# Fitting a minibinder to ribosomal protein L7/L12

How does a binder cover a hydrophobic patch that is surrounded by charge? This site on the bacterial 50S ribosomal protein L7/L12 sets isoleucine and leucine side chains among several lysines, an arginine and a glutamate. Burying nonpolar surface is favourable, but taking water away from the neighbouring charges has a cost.

Target sequence: MGEKSTPATATEDKKFDVILDNYGSNKINVIKEIRSILGLGLKEAKSFVESTPKMIKSSISSIEAEEIKSKFNSLGAGVSIK

Starting minibinder, 72 residues: MSEEERRSYIELIEQALNEGPDIFIDFAEWIAREEPDEELMDRIIRLLRRRGRDELIEPAERLKEIVRRLRQ

Backbone model:
């Protein structure tokens, strides 16, 4: 095994922010997904989606960020991971 | 509920109706429970009539009755 541990044993490395850039063509399902992820009521979830670009989650793993992006992309929404 | 908000919900209801009756019912019920507004329910029912979606009028009338009870 020639694999060495990475030189940086960062415990907080690789944190990502996920931004909803736009709700695309399927606004209702985007609103429902925002409600699901953030636990918002209808009015708040609708306002969130209408206020894009807006951060969905911050300081999360790459895997979680990609899962969120994939879900919203399947609904036709635009998502950025930063 | 403001007039601007009602128009905004009507646009979403129109989209839900285009996606399917199950999506429409689910979203209409969500509105009825969390944003009870009798005028909005009246507009939804008028929309259903305009679209010839008579099969959805009875469920929507039931949601309107729930709205009336939530408002006292």
């Amino acid at each position: 095994m020639g694999e060495k541990s990475t030189p940086a044993t960062a415990t907080e490395d690789k944190k990502f922010d996920v931004i909803l850039d736009n709700y695309g063509s399927n606004k209702i399902n985007v609103i429902k997904e925002i409600r699901s992820i953030l636990g918002l009521g209808l009015k708040e979830a609708k306002s969130f989606v209408e206020s894009t670009p807006k951060m969905i989650k911050s300081s999360i793993s790459s895997i979680e960020a990609e899962e969120i992006k994939s879900k919203f992309n399947s609904l036709g929404a635009g998502v950025s991971i930063k | 509920m403001s007039e601007e908000e009602r128009r905004s919900y009507i646009e979403l209801i129109e989209q839900a109706l285009n996606e399917g009756p199950d999506i429409f019912i689910d979203f209409a019920e969500w509105i009825a429970r969390e944003e009870p507004d009798e005028e909005l329910m009246d507009r939804i029912i008028r929309l259903l009539r305009r679209r010839g979606r008579d099969e959805l009028i009875e469920p929507a009338e039931r949601l309107k009755e729930i709205v009336r009870r939530l408002r006292q």

All structures and binding outcomes here are computed, and none is measured.

The binder meets the target mainly through its first two helices. Each variant makes one or more replacements in the current lead, meaning the best design so far, which at first is the starting design.

## E5D

Is binding lost with E5D?

Prediction: Yes, it declines sharply. Binder E5, in the first helix, forms a salt bridge with target K43. Aspartate keeps the charge but is one carbon shorter, so it may fail to reach the lysine. That remains an inference, because the variant has no reliable modelled pose. E5 stays.

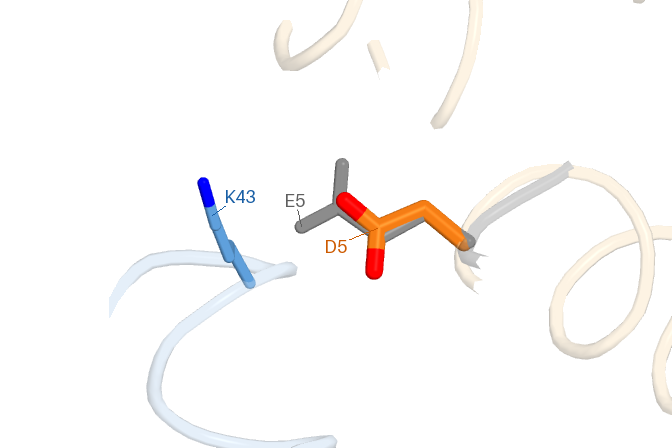
E5D laid onto the earlier pose near target K43, with the old side chain gray, the new one orange and the target residue blue. Each close-up shows one of several predicted models, with close polar atoms joined by dashes; the text goes by what most predictions agree on, which may be fewer bonds.

## E19D+W30M

Does E19D+W30M help, hurt or make no difference?

Prediction: It helps. In the first helix, E19 hydrogen-bonds to target N29, whereas D19 only grazes target N26 and I28. In the second, W30 lies against target I31, K32, R35 and L42, and M30 keeps all of these but I31.

Flexible methionine may settle among these side chains more easily than a rigid indole, but the contacts show no obvious gain, and neither replacement can be credited alone. Both enter the current lead.

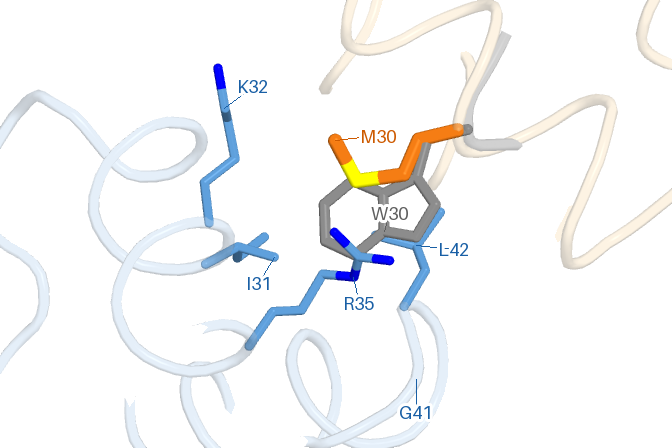
W30M with target I31, K32, R35, G41 and L42.

## Q15M

Could Q15M boost the binder's affinity for the target?

Prediction: Yes, it likely does. In the current lead, Q15 of the first helix only brushes target K27 and I28. Methionine rests against both, and binder A16 also gains contact with target I28. A nonpolar side chain probably suits the isoleucine and the lysine's hydrocarbon stem better than an amide does. M15 is carried forward.

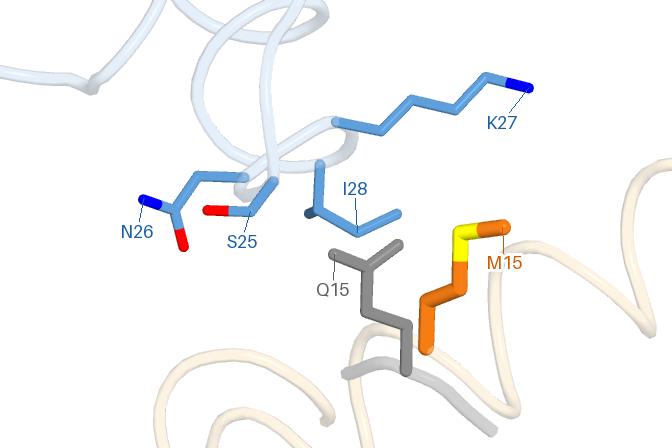
Q15M with target S25, N26, K27 and I28.

## S8A+M15F

Does S8A+M15F strengthen or weaken the complex?

Prediction: It weakens it greatly, and no dependable pose emerges. Both replacements lie in the first helix. Alanine lacks the hydroxyl through which S8 hydrogen-bonds to target K46, while phenylalanine puts a rigid ring where methionine fits against target K27 and I28. Either could be responsible, and neither is kept.

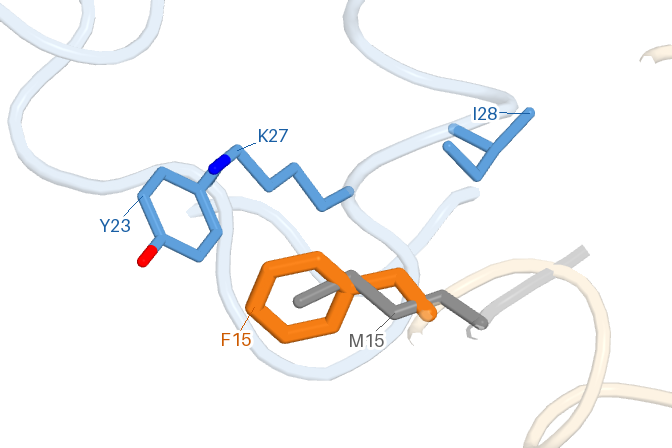
M15F with target Y23, K27 and I28.

## D22G

Does D22G favour binding or disfavour it?

Prediction: Neither, it seems. Binder position 22, in the second helix, makes no lasting contact with the target as aspartate or as glycine. This acid apparently contributes little, even though the site is rich in lysines. The current lead keeps D22.

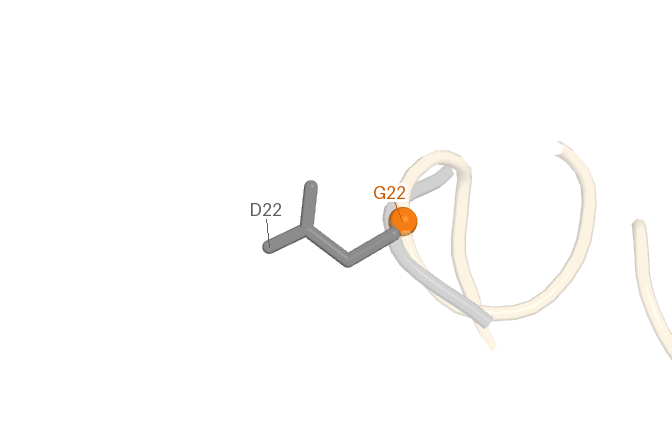
D22G, with no target residue near enough to draw.

## I10M

Is binding lost with I10M?

Prediction: No, it is preserved at about the same level. Although I10 belongs to the first helix, neither it nor methionine steadily touches the target. Exchanging one nonpolar side chain for another seems to matter little here, and I10 stays.

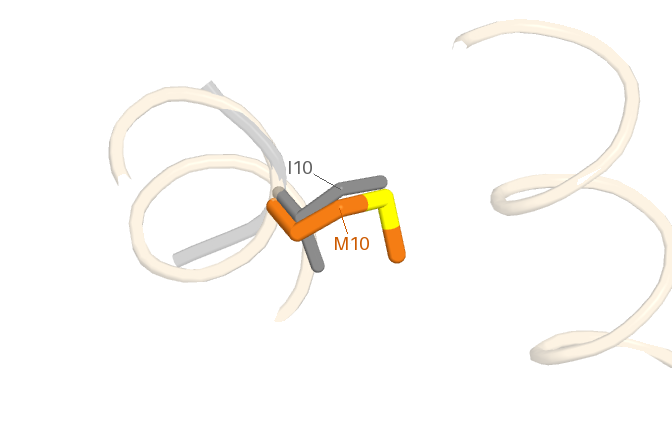
I10M, with no target residue close enough to show.

## L12V+F27W

How does L12V+F27W rate: helpful, harmful or neutral?

Prediction: Very harmful. Binder L12, in the first helix, contacts target K27, I28, I31 and K46, while binder F27, in the second, covers target I28 and L42. Valine is shorter and less suited to a helix, and tryptophan may be too bulky for the space. With two replacements and no trustworthy pose, the cause is unresolved. Both are discarded.

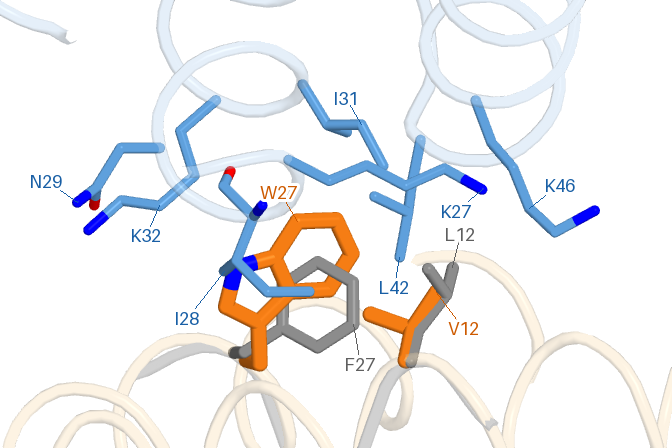
L12V+F27W laid onto the earlier pose, with target K27, I28, I31, L42 and K46 among the residues shown.

## M15E

Could M15E raise affinity for the target?

Prediction: No, it likely reduces it. Glutamate only skims target K27 and I28, where methionine sits closely, and binder A16 loses its contact with I28. No salt bridge to K27 appears in return. As with glutamine, a polar tip seems a poorer match for this surface, so M15 remains.

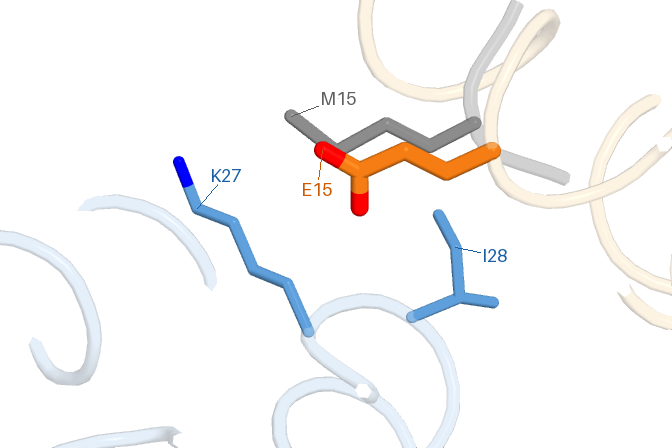
M15E with target K27 and I28.

## D26S

Does D26S make the complex stronger or weaker?

Prediction: It does neither. The salt bridge from D26, in the second helix, to target K32 becomes a hydrogen bond from serine. This suggests that a neutral polar partner can serve that lysine about as well as a charged one. With no clear gain, D26 is retained.

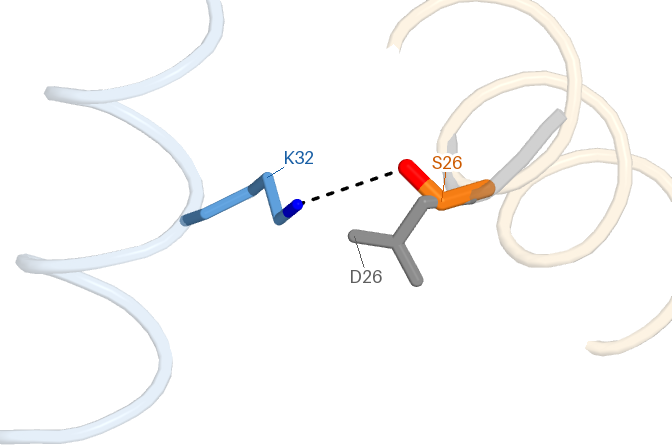
D26S with target K32.

## Y9E

Is binding favoured or disfavoured by Y9E?

Prediction: It is strongly disfavoured, and the binder cannot be placed with confidence. Y9, in the first helix, lies against target L42 and K46. Glutamate could in principle attract the lysine, but it probably cannot replace the broad ring that covers the leucine. The current lead keeps Y9.

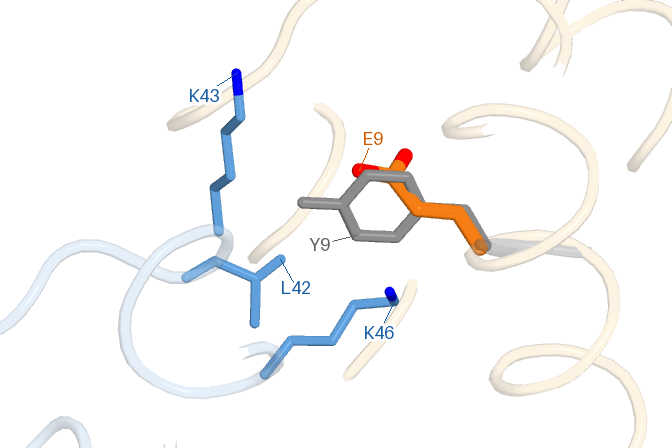
Y9E laid onto the earlier pose, with target L42, K43 and K46.

## I10M+D26A

Is binding lost with I10M+D26A?

Prediction: Yes, it falls steeply. Binder position 10 still has no steady contact, while A26 gives up the salt bridge to target K32 and forms nothing in its place. Since I10M alone is neutral, D26A is the likely cause. Alanine is essentially serine without its hydroxyl, so the contrast with D26S suggests that K32 needs a polar partner. Neither replacement is kept.

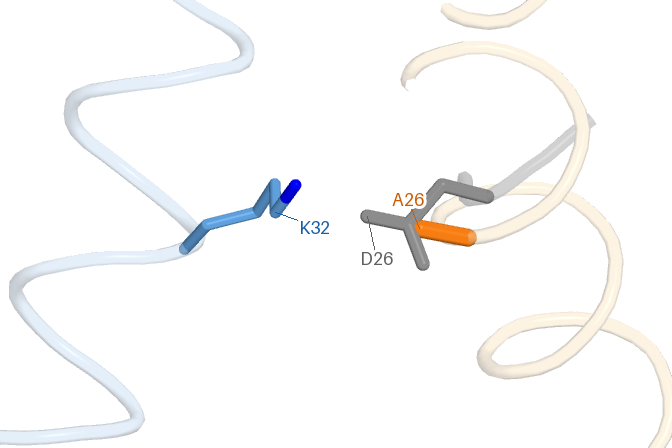
D26A with target K32.

## A16L

Does A16L help, hurt or leave binding level?

Prediction: It hurts badly. A16, in the first helix, already reaches target I28 with just a methyl group. Leucine adds three carbons and may push the surfaces apart, although there is no reliable pose to confirm a clash. A16 stays.

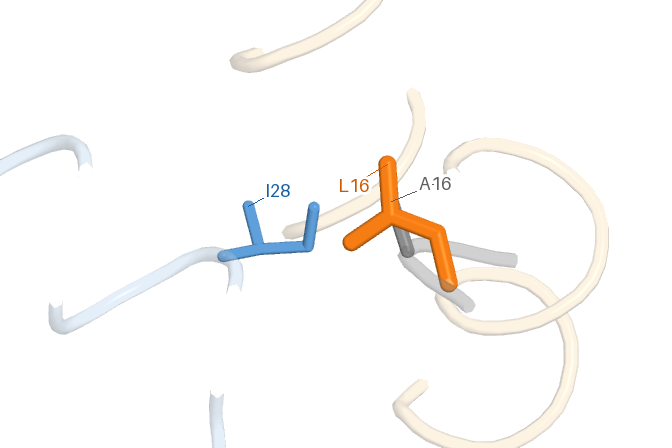
A16L with target I28.

## E34M+E35D

Could E34M+E35D boost binding?

Prediction: No, it likely reduces it greatly, leaving no convincing pose. E34, in the second helix, forms a salt bridge with target R35, hydrogen-bonds to the backbone of target L42 and rests against that leucine. Methionine cannot reproduce the carboxylate's polar interactions. In the following loop, binder E35 touches target K43, which a shorter aspartate might miss. This variant cannot separate the two effects, and it is set aside.

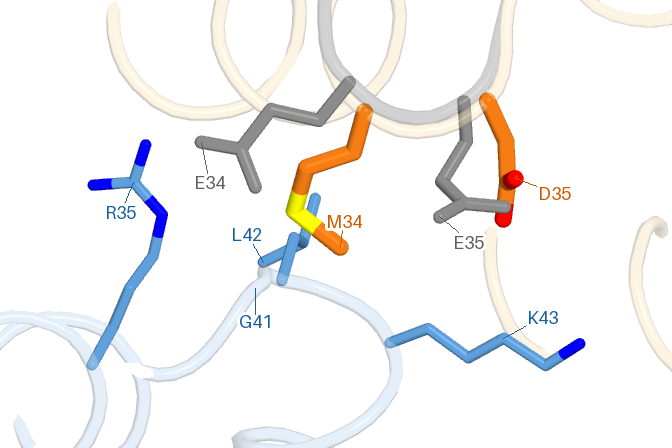
E34M+E35D laid onto the earlier pose, with target R35, G41, L42 and K43.

## E5W

Does E5W strengthen or weaken the complex?

Prediction: It weakens it. Tryptophan makes only glancing contact with target K43, so the salt bridge disappears, and contacts shift along the first helix. Binder S8 and Y9 lose target K46, and binder L12 loses target K27.

In exchange, binder Y9 meets target K43, binder E11 forms a salt bridge with target K46, and binder D19 meets target I28. These gains apparently fall short. Together with E5D, this suggests that the position needs both charge and reach, and E5 is retained.

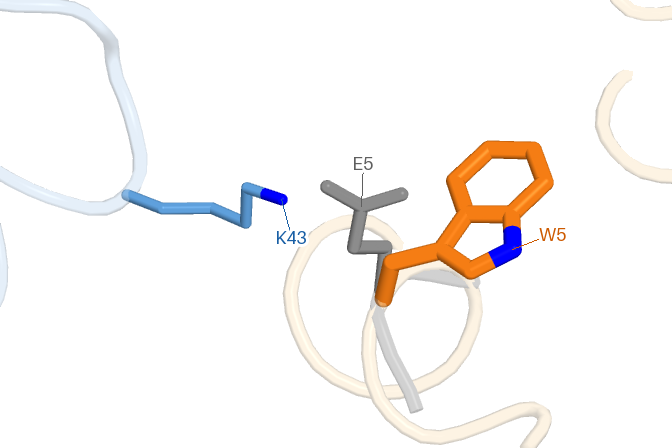
E5W with target K43, the old binder laid onto the new pose.

## E34G

Does E34G favour binding or disfavour it?

Prediction: It strongly disfavours it, and the bound arrangement becomes uncertain. Glycine removes the side chain that engages target R35 and L42, and it may also loosen the second helix. This single replacement points to E34 mattering in its own right, though it does not show whether E35D is harmless. E34 stays.

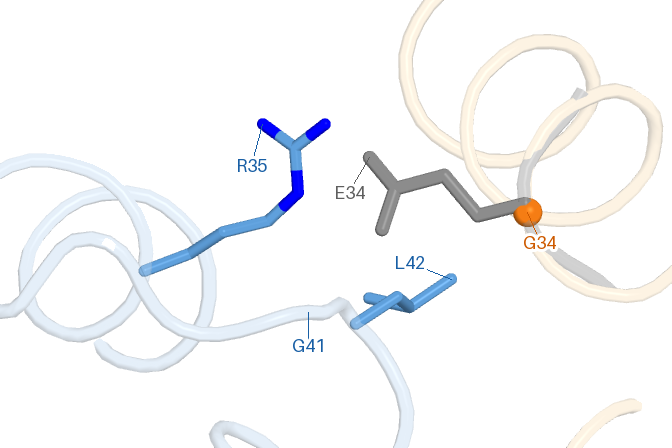
E34G laid onto the earlier pose, with target R35, G41 and L42.

## D26E+F27Y

Is binding lost with D26E+F27Y?

Prediction: Yes, it drops severely, and no credible pose is found. Glutamate lengthens the acid that pairs with target K32, while tyrosine adds a hydroxyl to the ring lying on target I28 and L42. A misplaced charge or a buried, unpaired hydroxyl could explain the loss, but neither is tested alone. The current lead is unchanged.

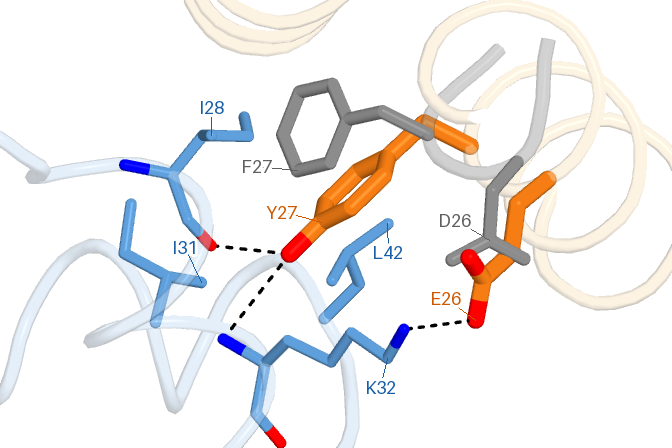
D26E+F27Y with target I28, I31, K32 and L42.

## L12D

Is L12D helpful, harmful or neutral?

Prediction: Helpful. Leucine makes nonpolar contacts with target K27, I28, I31 and K46. Aspartate gives up I31 but still sits against K27 and I28, and it forms salt bridges with both K27 and K46. Pairing with two lysines apparently outweighs the lost hydrophobic contact and the nearby negative charge of target E50. D12 joins the current lead.

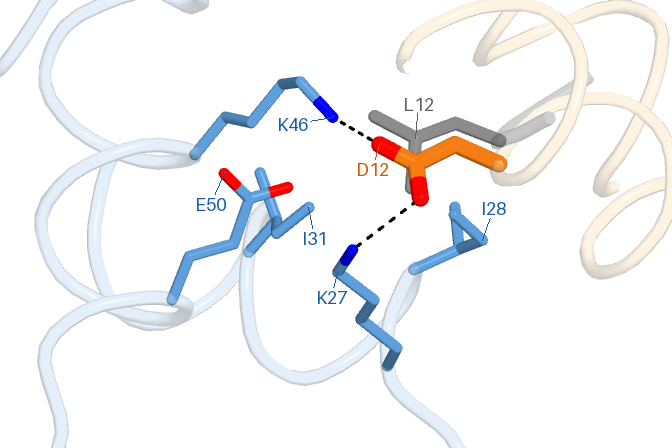
L12D with target K27, I28, I31, K46 and E50.

## S8P+E35M

Could S8P+E35M increase affinity?

Prediction: No, it likely lowers it by a large margin. P8 loses serine's hydrogen bond and scarcely reaches target K46, while binder M35 leaves target K43 and only brushes target L42. The salt bridge from binder E5 to target K43 also goes, as does the close fit of binder D12 against target K27. Proline may distort the first helix, but E35M could share the blame. Both are dropped.

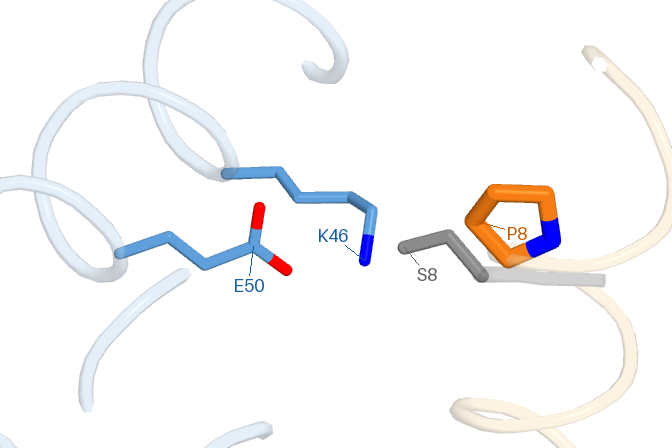
S8P with target K46 and E50.

## E4R+D12L

Does E4R+D12L strengthen or weaken the complex?

Prediction: It weakens it. Binder position 4, in the first helix, has no steady target contact with either side chain. Leucine at position 12 regains target I31 but forfeits the salt bridges to target K27 and K46. Given the L12D result, that trade probably explains the decline, although an effect of the added positive charge cannot be excluded. E4 and D12 stay.

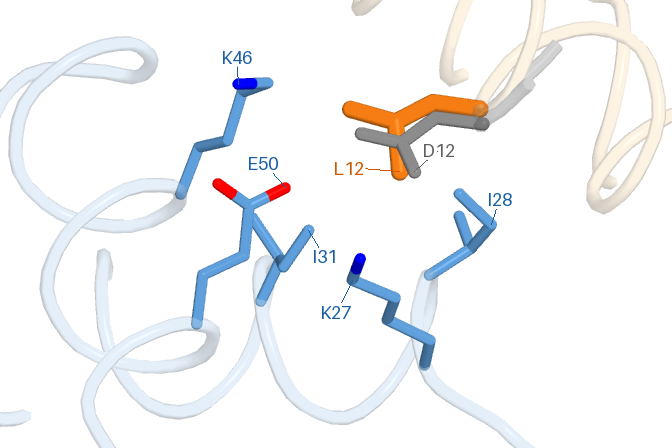
D12L with target K27, I28, I31, K46 and E50.

## Which design comes out best?

The best design carries L12D+Q15M+E19D+W30M. It is predicted to bind far better than the starting design, and its interface is modelled with confidence.

Final sequence: MSEEERRSYIEDIEMALNDGPDIFIDFAEMIAREEPDEELMDRIIRLLRRRGRDELIEPAERLKEIVRRLRQ

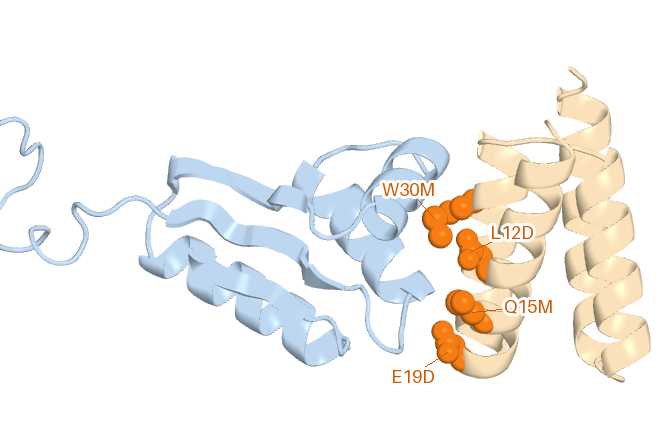
The final complex, with the target pale blue, the binder pale orange and the side chains that differ from the start as orange spheres.

## What does this target want from a binder?

The predictions favour nonpolar cover for target I28 and L42. Binder M15, A16, I23 and F27 gather around I28, while binder Y9, F27 and I31 lie against L42. Methionine does better than glutamine or glutamate at position 15, small alanine better than leucine at 16, and aromatic tyrosine better than glutamate at 9. Binder M30 rests along target K32 and R35, though its benefit cannot be separated from that of D19.

Around that patch, the predictions favour well-placed polar partners for the positive charges. Binder E5 reaches target K43, and binder E34 engages target R35 and the L42 backbone. Binder D12 bridges target K27 and K46, with binder S8 also hydrogen-bonding to K46. At binder position 26, either aspartate or serine can serve target K32.

They argue against shortening or removing the acid at position 5, stripping the side chain from 34, leaving target K32 without a polar partner, or adding bulk at 16. Larger or more rigid side chains at 15 and 27, and replacements at 8 and 35, also call for caution, although they fare poorly only as parts of pairs. Negative charge is predicted to pay off where it actually meets a target lysine or arginine, as at position 12, and to cost binding where it only displaces nonpolar contact, as at 15.